# Fitting a minibinder to Salmolysin

A binder must pay for the water it strips from charged groups while finding nonpolar surface to bury. The site considered here, on Salmolysin from Cardiobacteriales, poses both problems at once: its largely helical surface mixes arginines and aspartates with leucines and a phenylalanine. The starting binder is a helical protein of 92 residues.

Target sequence, possibly one domain of the protein: MIEEQHSLDDLRHGFGFLMHDTTRLMNRYYDRRVRNYGITRTQWTLLTYLSRYEGVSQTKLAEYMDLAPMTLTRQIDKLEKDGLLDRRQDPQDRRTNLIFLTEKSQPLMNRMHEIAVEAKEAALKNFNEGERELLRDYLSRMRENMATA

Starting binder sequence: KRLDEDEREDLAGLLFYAGELYSPSRAGDPAADRSLRKLAREIADYMGLSEDEFIEAVEEILEELDEAGAGSPVYKEFKRFLRWLLRVARAQ

Predicted structure:
């Protein structure tokens, strides 16, 4: 175990750094293109989550995003004012509001999806079909290992 | 020389991973301090920075983290690592 010395090369080639930095760079690519539509990183993260999990409570959304409740409330208020989100009272729990994407949001959501596809293709531009399949398999296996850890 | 926003993000990402290798509890151990000082010089050289420019860039990253009010344990440990890094980079 070499605990006292780590070279820059060791750092740059570690799995931890590579996974973290690749994700960061892909998010930077995406954020630069989405900011042209006047939404912040917190806002596109929120909208992306809702595209997968419509009808989630505001409380669960704050937990998933690791945001202070007041911060999330301000973001939902802004997006609701712009007509992109709706709050609806949970019929099973009147203290809870459920959050939904509106029809007005669909053009933005479609453009966000296109940009996400562009980011993926940019990241994989020099990978052939076989390499892409292997990478997907490797990442899926890593995800499964961590999901059951 | 001053890093632009992208270069500063690149540096912050590299330093975040370095902080996972250098627990701040090791600060003050002469071997750990020497090892971290050597890594700091390698990172500065890689980024094309003098020692003073590197110190200034790390200070800017630390200030941004403080202003953001990041309170999670991960960010608290990262800030402690950056303070240790600054101490060894400033060398008495």
């Amino acid at each position: 175990m070499i605990e006292e010395q780590h070279s820059l090369d060791d750092l740059r080639h570690g799995f931890g750094f590579l996974m973290h930095d690749t994700t960061r760079l892909m998010n930077r690519y995406y954020d630069r293109r989405v900011r042209n539509y006047g939404i912040t990183r917190t806002q596109w993260t929120l909208l992306t989550y809702l595209s997968r999990y419509e009808g989630v409570s505001q409380t669960k959304l704050a937990e998933y995003m690791d945001l202070a409740p007041m911060t999330l409330t301000r973001q939902i208020d802004k997006l609701e004012k712009d007509g992109l989100l709706d709050r609806r009272q949970d019929p099973q729990d009147r203290r809870t509001n459920l959050i939904f994407l509106t029809e007005k949001s669909q053009p933005l959501m479609n453009r966000m999806h296109e940009i996400a596809v562009e980011a993926k293709e940019a990241a994989l531009k020099n990978f052939n079909e076989g390499e892409r399949e292997l990478l997907r398999d490797y990442l899926s296996r890593m995800r499964e290992n961590m999901a059951t850890a | 020389k001053r890093l632009d926003e992208d270069e500063r993000e690149d540096l912050a990402g590299l330093l975040f991973y370095a902080g996972e290798l250098y627990s701040p509890s090791r600060a003050g151990d002469p071997a750990a301090d020497r090892s971290l000082r050597k890594l700091a010089r390698e990172i500065a050289d890689y980024m094309g920075l003098s020692e003073d420019e590197f110190i200034e860039a790390v200070e800017e990253i630390l200030e941004e983290l403080d202003e953001a009010g990041a309170g999670s344990p991960v960010y608290k440990e990262f800030k402690r690592f950056l303070r240790w890094l600054l101490r060894v980079a400033r060398a008495q």

All structures and binding outcomes described here are computed predictions, not measurements.

Initially, Asp6, Glu9 and Asp10 in the binder's first helix form salt bridges with target arginines. Farther along, Leu14 and Tyr17 meet target Phe17, and Leu21 and Tyr22 touch target His6. The second helix brings Glu42 and Tyr46 to target Leu8. Each design is made from, and compared with, the best so far, called the template.

## Design 1: Asp6 to Trp

Replacing Asp6 with Trp is predicted to destabilize the complex. The aspartate forms salt bridges with target Arg28 and Arg32, which a neutral indole cannot do. Their loss may be the cause, but the variant has no reliable bound structure to inspect. The template is unchanged.

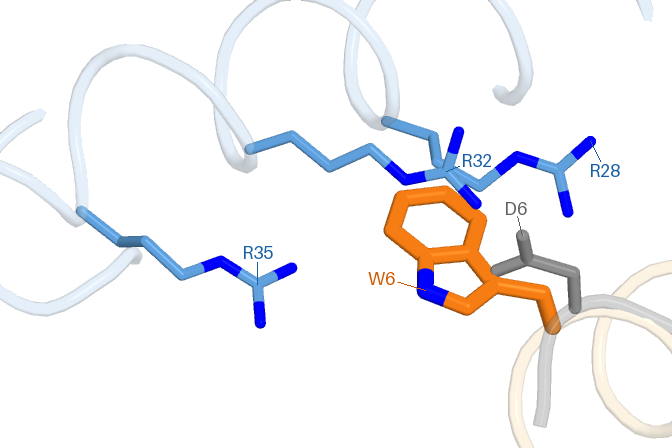
Asp6 to Trp, overlaid on the template's pose near target Arg28, Arg32 and Arg35, with the old side chain gray, the new one orange and target residues blue. In every panel, a dashed line is a polar contact in that particular model; the discussion ignores those that don't recur across predictions.

## Design 2: Glu9 to Asn, Tyr22 to Phe, Tyr46 to Phe

With these three replacements, predicted binding is weaker. Asn9 lacks the charge that pairs Glu9 with target Arg28. The phenylalanines remove hydroxyls from Tyr22, a loop residue beside target His6, and Tyr46, which lies against target Leu8 and Arg12. The binder's placement becomes uncertain, and no single replacement can be blamed. None is kept.

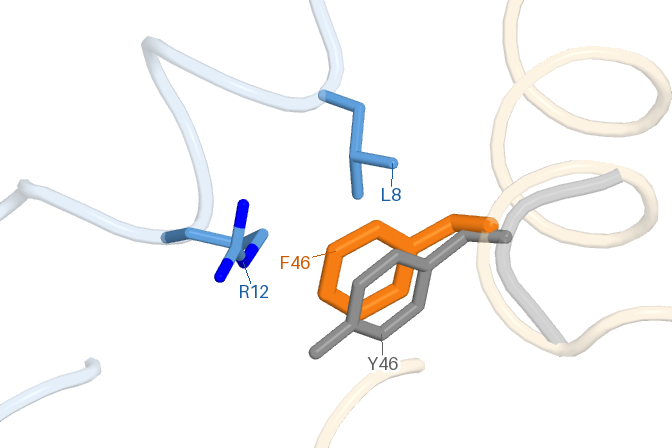
Tyr46 to Phe, overlaid on the template's pose beside target Leu8 and Arg12.

## Design 3: Asp10 to Phe

Computed binding goes up sharply when Asp10 becomes Phe. The aspartate pairs with target Arg24 and Arg28, whereas the ring settles against target Phe17, Asp21 and Arg24. It probably buries more nonpolar surface, and it removes a negative charge from the vicinity of Asp21.

Neighboring contacts shift too. Binder Asp6 trades target Arg32 for Arg24, Glu9 exchanges its Arg28 salt bridge for a backbone hydrogen bond with target His20, and Leu21 reaches target Leu11. A salt bridge, then, need not be the best use of a position. This design becomes the template.

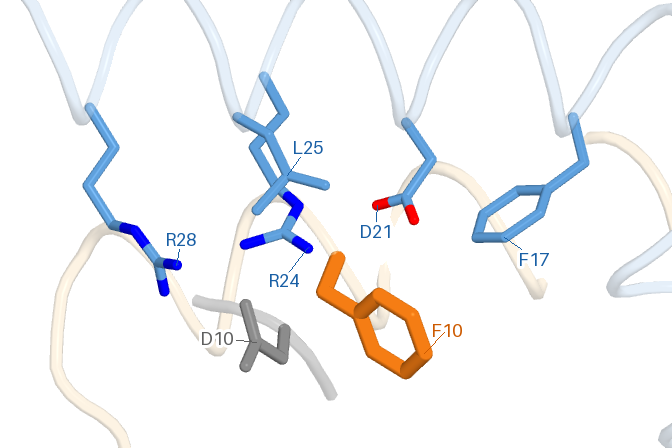
Asp10 to Phe, with target Phe17, Asp21, Arg24, Leu25 and Arg28.

## Design 4: Phe10 to Met, Tyr17 to Ile, Leu21 to Tyr

This combination ranks far lower and yields no trustworthy pose. Flexible Met replaces the ring at position 10, branched Ile replaces the ring lying over target Gly16 and Phe17, and a larger Tyr replaces the leucine beside target His6 and Leu11. Losing two flat aromatic surfaces could spoil the fit, although the three effects cannot be separated. The template stands.

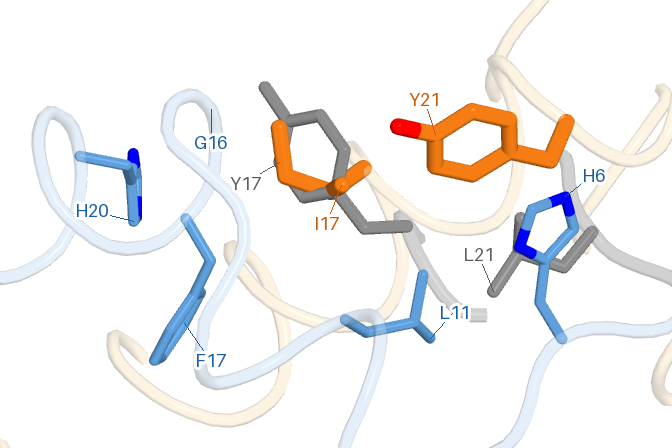
Tyr17 to Ile and Leu21 to Tyr, with target His6, Leu11, Gly16, Phe17 and His20.

## Design 5: Leu14 to Ser, Leu39 to Gln, Tyr46 to Ala

Together, these replacements are predicted to destabilize the complex severely. In the template, Leu14 touches target Leu8, Leu11 and Phe17, and Leu39 meets the same two leucines. Tyr46 covers Leu8 and hydrogen bonds to target Arg12. Smaller or more polar side chains presumably leave this hydrophobic patch poorly covered, though no dependable structure emerges to confirm it. All three are discarded.

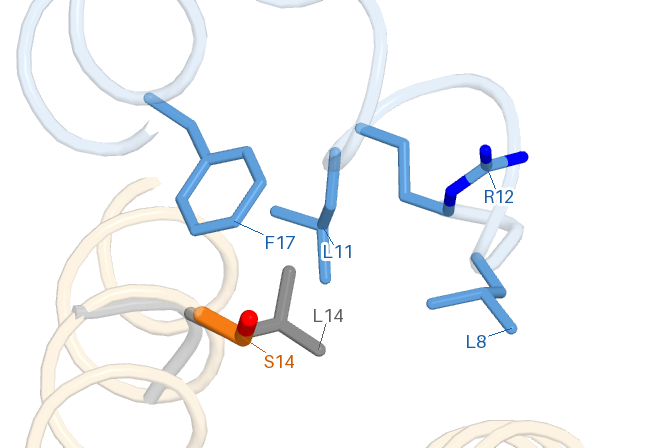
Leu14 to Ser, overlaid on the template's pose among target Leu8, Leu11, Arg12 and Phe17.

## Design 6: Asp6 to Trp

With Phe10 in the template, changing Asp6 to Trp makes predicted binding stronger. Salt bridges to target Arg24 and Arg28 give way to broad contact with target Asn27, Arg28, Asp31 and Arg41, plus a backbone hydrogen bond with Arg24. Binder Glu5 also gains a salt bridge to Arg41. An indole can lie against both the methylene chain and the flat guanidinium group of arginine, which may explain the fit.

The same replacement ranks lower in design 1, whose template differs only at position 10. Phe10 plausibly seats the helix so that the indole can reach this surface. Trp6 is carried forward.

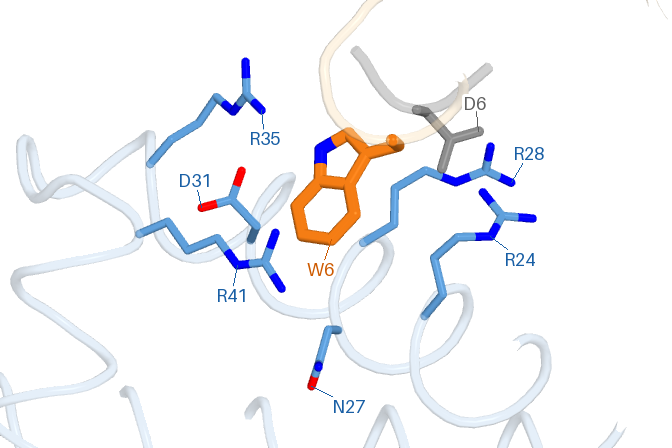
Asp6 to Trp, with target Arg24, Asn27, Arg28, Asp31, Arg35 and Arg41.

## Design 7: Leu15 to Ile, Leu21 to Trp, Glu51 to Trp

The design with these three replacements ranks higher. Leu21 touches target His6, while the larger Trp21 spans target His6, Asp10 and Leu11. Positions 15 and 51 have no persistent target contact before or after, so Trp21 is the likeliest contributor, but it is not tested alone.

Elsewhere, binder Tyr17 gains target His20, the two chains' Ala68 residues form a backbone hydrogen bond, and binder Glu5 approaches the like-charged target Asp31. Binder Tyr22 loses target His6, and Leu39 loses target Leu11. All three replacements enter the template.

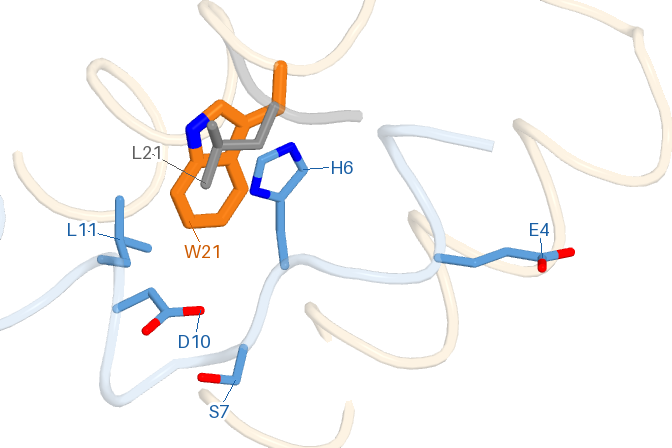
Leu21 to Trp, with target Glu4, His6, Ser7, Asp10 and Leu11.

## Design 8: Trp6 to Asp, Phe10 to Leu, Trp21 to Leu

Computed binding goes down steeply with this set. Asp6 restores salt bridges to target Arg24 and Arg28 but gives up Asn27, Asp31 and Arg41. Leu10 keeps target Phe17 and Arg24 but misses Asp21, and Leu21 no longer reaches target Asp10. Binder Leu14 and Ala18 also lose contacts with target leucines. The smaller side chains apparently cover too little surface, and the template is retained.

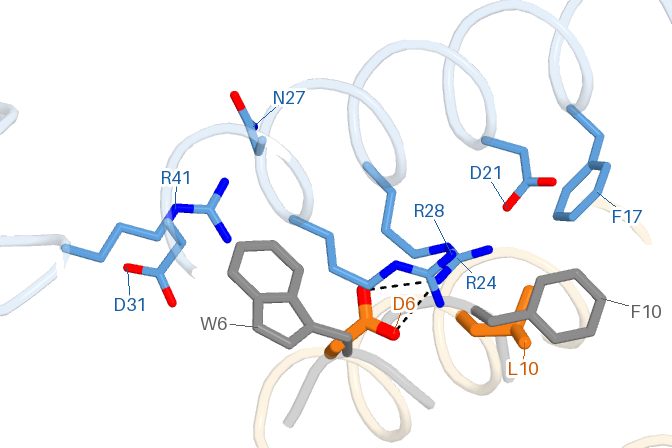
Trp6 to Asp and Phe10 to Leu, with target Phe17, Asp21, Arg24, Asn27, Arg28, Asp31 and Arg41.

## Design 9: Tyr17 to Lys

Predicted binding is much weaker with Lys in place of Tyr17. The ring lies across target Gly16, Phe17 and His20, where glycine's lack of a side chain lets a flat group approach closely. Lysine offers no such face and brings a charge that is costly to bury. This explanation is an inference, since the variant cannot be placed with confidence. Tyr17 stays.

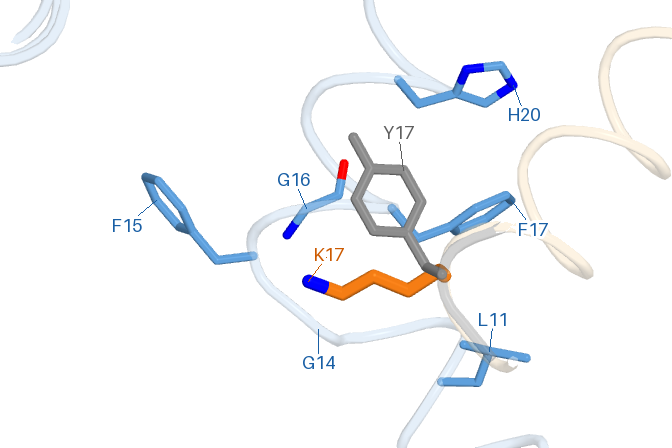
Tyr17 to Lys, overlaid on the template's pose near target Leu11, Gly14, Phe15, Gly16, Phe17 and His20.

## Design 10: Trp6 to Asp, Phe10 to Leu, Glu63 to Gly

These replacements rank far below the template. Asp6 and Leu10 contact the target as in design 8, and the binder's third and fourth helices lose their contacts with target Ala68 and Asp66. Position 63 stays off the interface, although glycine could loosen its helix. Keeping Trp21 does not rescue the design, which points to the replacements shared with design 8. The set is dropped.

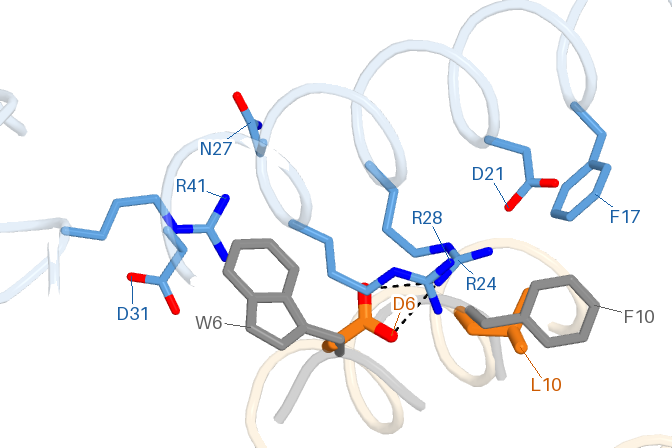
Trp6 to Asp and Phe10 to Leu, beside target Phe17, Asp21, Arg24, Asn27, Arg28, Asp31 and Arg41.

## Design 11: Glu5 to Leu

Changing Glu5 to Leu lowers computed binding. The glutamate sits near target Asp31 but also forms a salt bridge with target Arg41, while leucine finds no lasting partner. The binder's contacts with target Asp66 and Ala68 disappear as well. The attraction seems to be worth more than relief from the repulsion, and Glu5 remains.

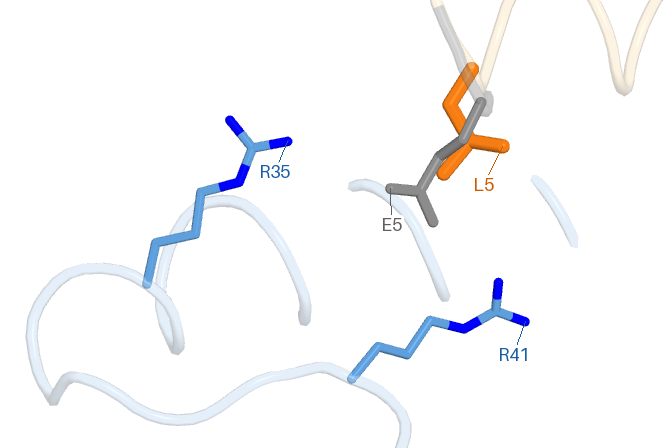
Glu5 to Leu, with target Arg35 and Arg41.

## Design 12: Tyr22 to Phe

Replacing Tyr22 with Phe leaves predicted binding essentially unchanged. Neither ring holds a consistent target contact from this loop, so the hydroxyl appears dispensable here. The template keeps Tyr22.

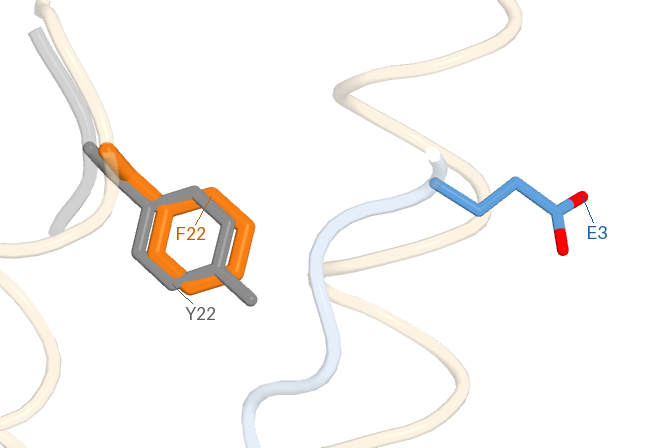
Tyr22 to Phe, with target Glu3.

## Design 13: Trp6 to Asp

On its own, Trp6 to Asp is predicted to destabilize the complex greatly. Aspartate again pairs with target Arg24 and Arg28 while surrendering the indole's contacts with Asn27, Asp31 and Arg41. This replacement could therefore account for much of the decline in designs 8 and 10, leaving the cost of Leu10 unresolved. Trp6 is retained.

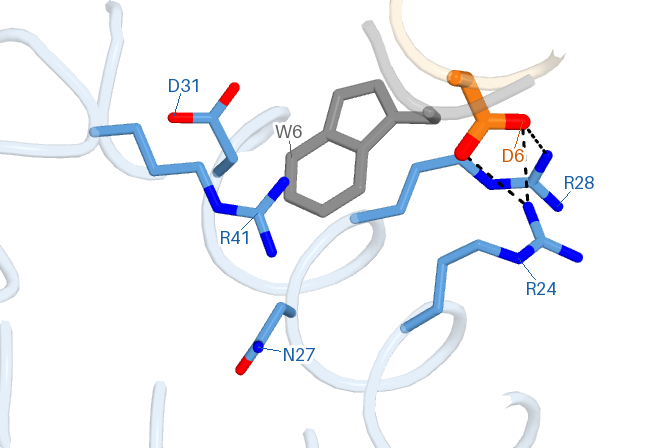
Trp6 to Asp, with target Arg24, Asn27, Arg28, Asp31 and Arg41.

## Design 14: Glu9 to Trp

The Glu9 to Trp design ranks much lower. The indole preserves the backbone hydrogen bond with target His20 and touches target His20, Arg24, Asn27 and Arg41, but cannot reproduce the glutamate's salt bridge to Arg41. Binder Leu39 also loses target Leu8, and the Ala68 hydrogen bond breaks. Added bulk may shift the binder, and broader local contact does not appear to repay the lost charge. Glu9 stays.

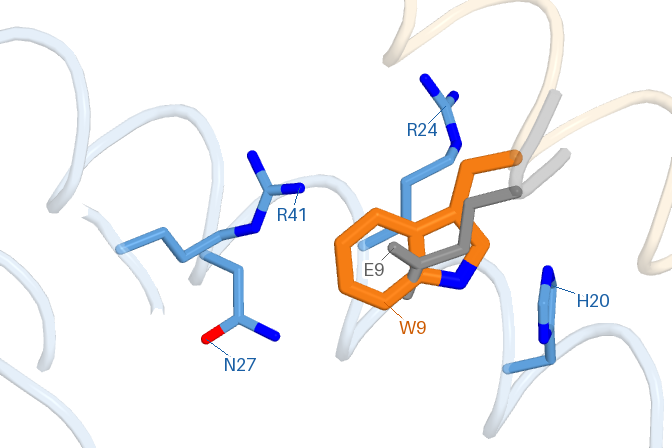
Glu9 to Trp, with target His20, Arg24, Asn27 and Arg41.

## Design 15: Tyr75 to Lys

With Tyr75 changed to Lys, computed binding holds about level. From the fourth helix, tyrosine touches and hydrogen bonds to target Asp66. Lysine keeps that contact, hydrogen bonds to its backbone and adds a salt bridge, while binder Leu39 loses target Leu8. These changes may roughly cancel, and the template is unchanged.

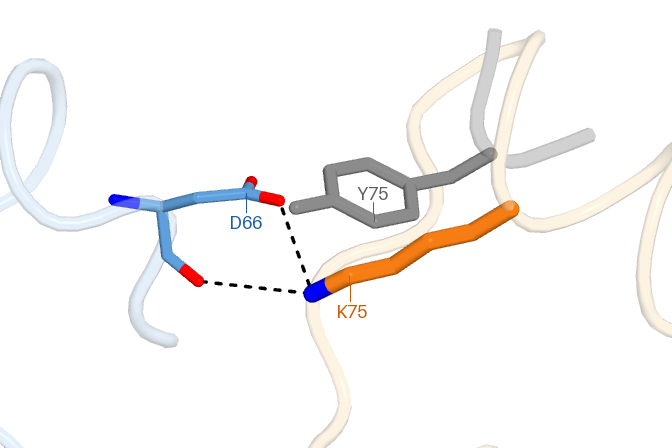
Tyr75 to Lys, with target Asp66.

## What the target wants from a binder

Design 7 is the best overall, ranking far above the start with a confidently predicted interface. It carries Trp6, Phe10, Ile15, Trp21 and Trp51.

Final binder sequence: KRLDEWEREFLAGLIFYAGEWYSPSRAGDPAADRSLRKLAREIADYMGLSWDEFIEAVEEILEELDEAGAGSPVYKEFKRFLRWLLRVARAQ

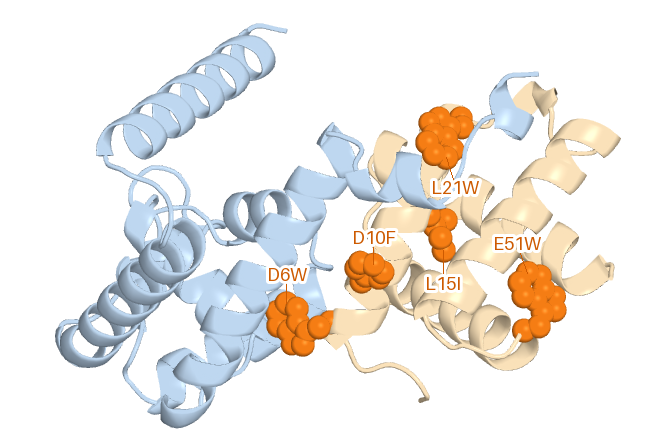
The final complex, with the target pale blue, the binder pale orange and side chains that differ from the start as orange spheres.

The predictions favor a first helix that presents aromatic faces: Phe10 against target Phe17, Asp21 and Arg24, Tyr17 over target Gly16, and, once Phe10 is present, Trp6 against target Arg28 and its neighbors. They also favor acidic residues at binder positions 5 and 9, both paired with target Arg41.

Support for Trp21 near target His6, and for hydrophobic Leu14, Leu39 and Tyr46 around target Leu8, comes only from combined replacements. Binder position 22 tolerates Tyr or Phe, and position 75 Tyr or Lys.

The models argue against Lys at binder position 17, Asp at position 10, a return to Asp at position 6 once Phe10 is in place, and hydrophobic replacements for the glutamates that hold target Arg41.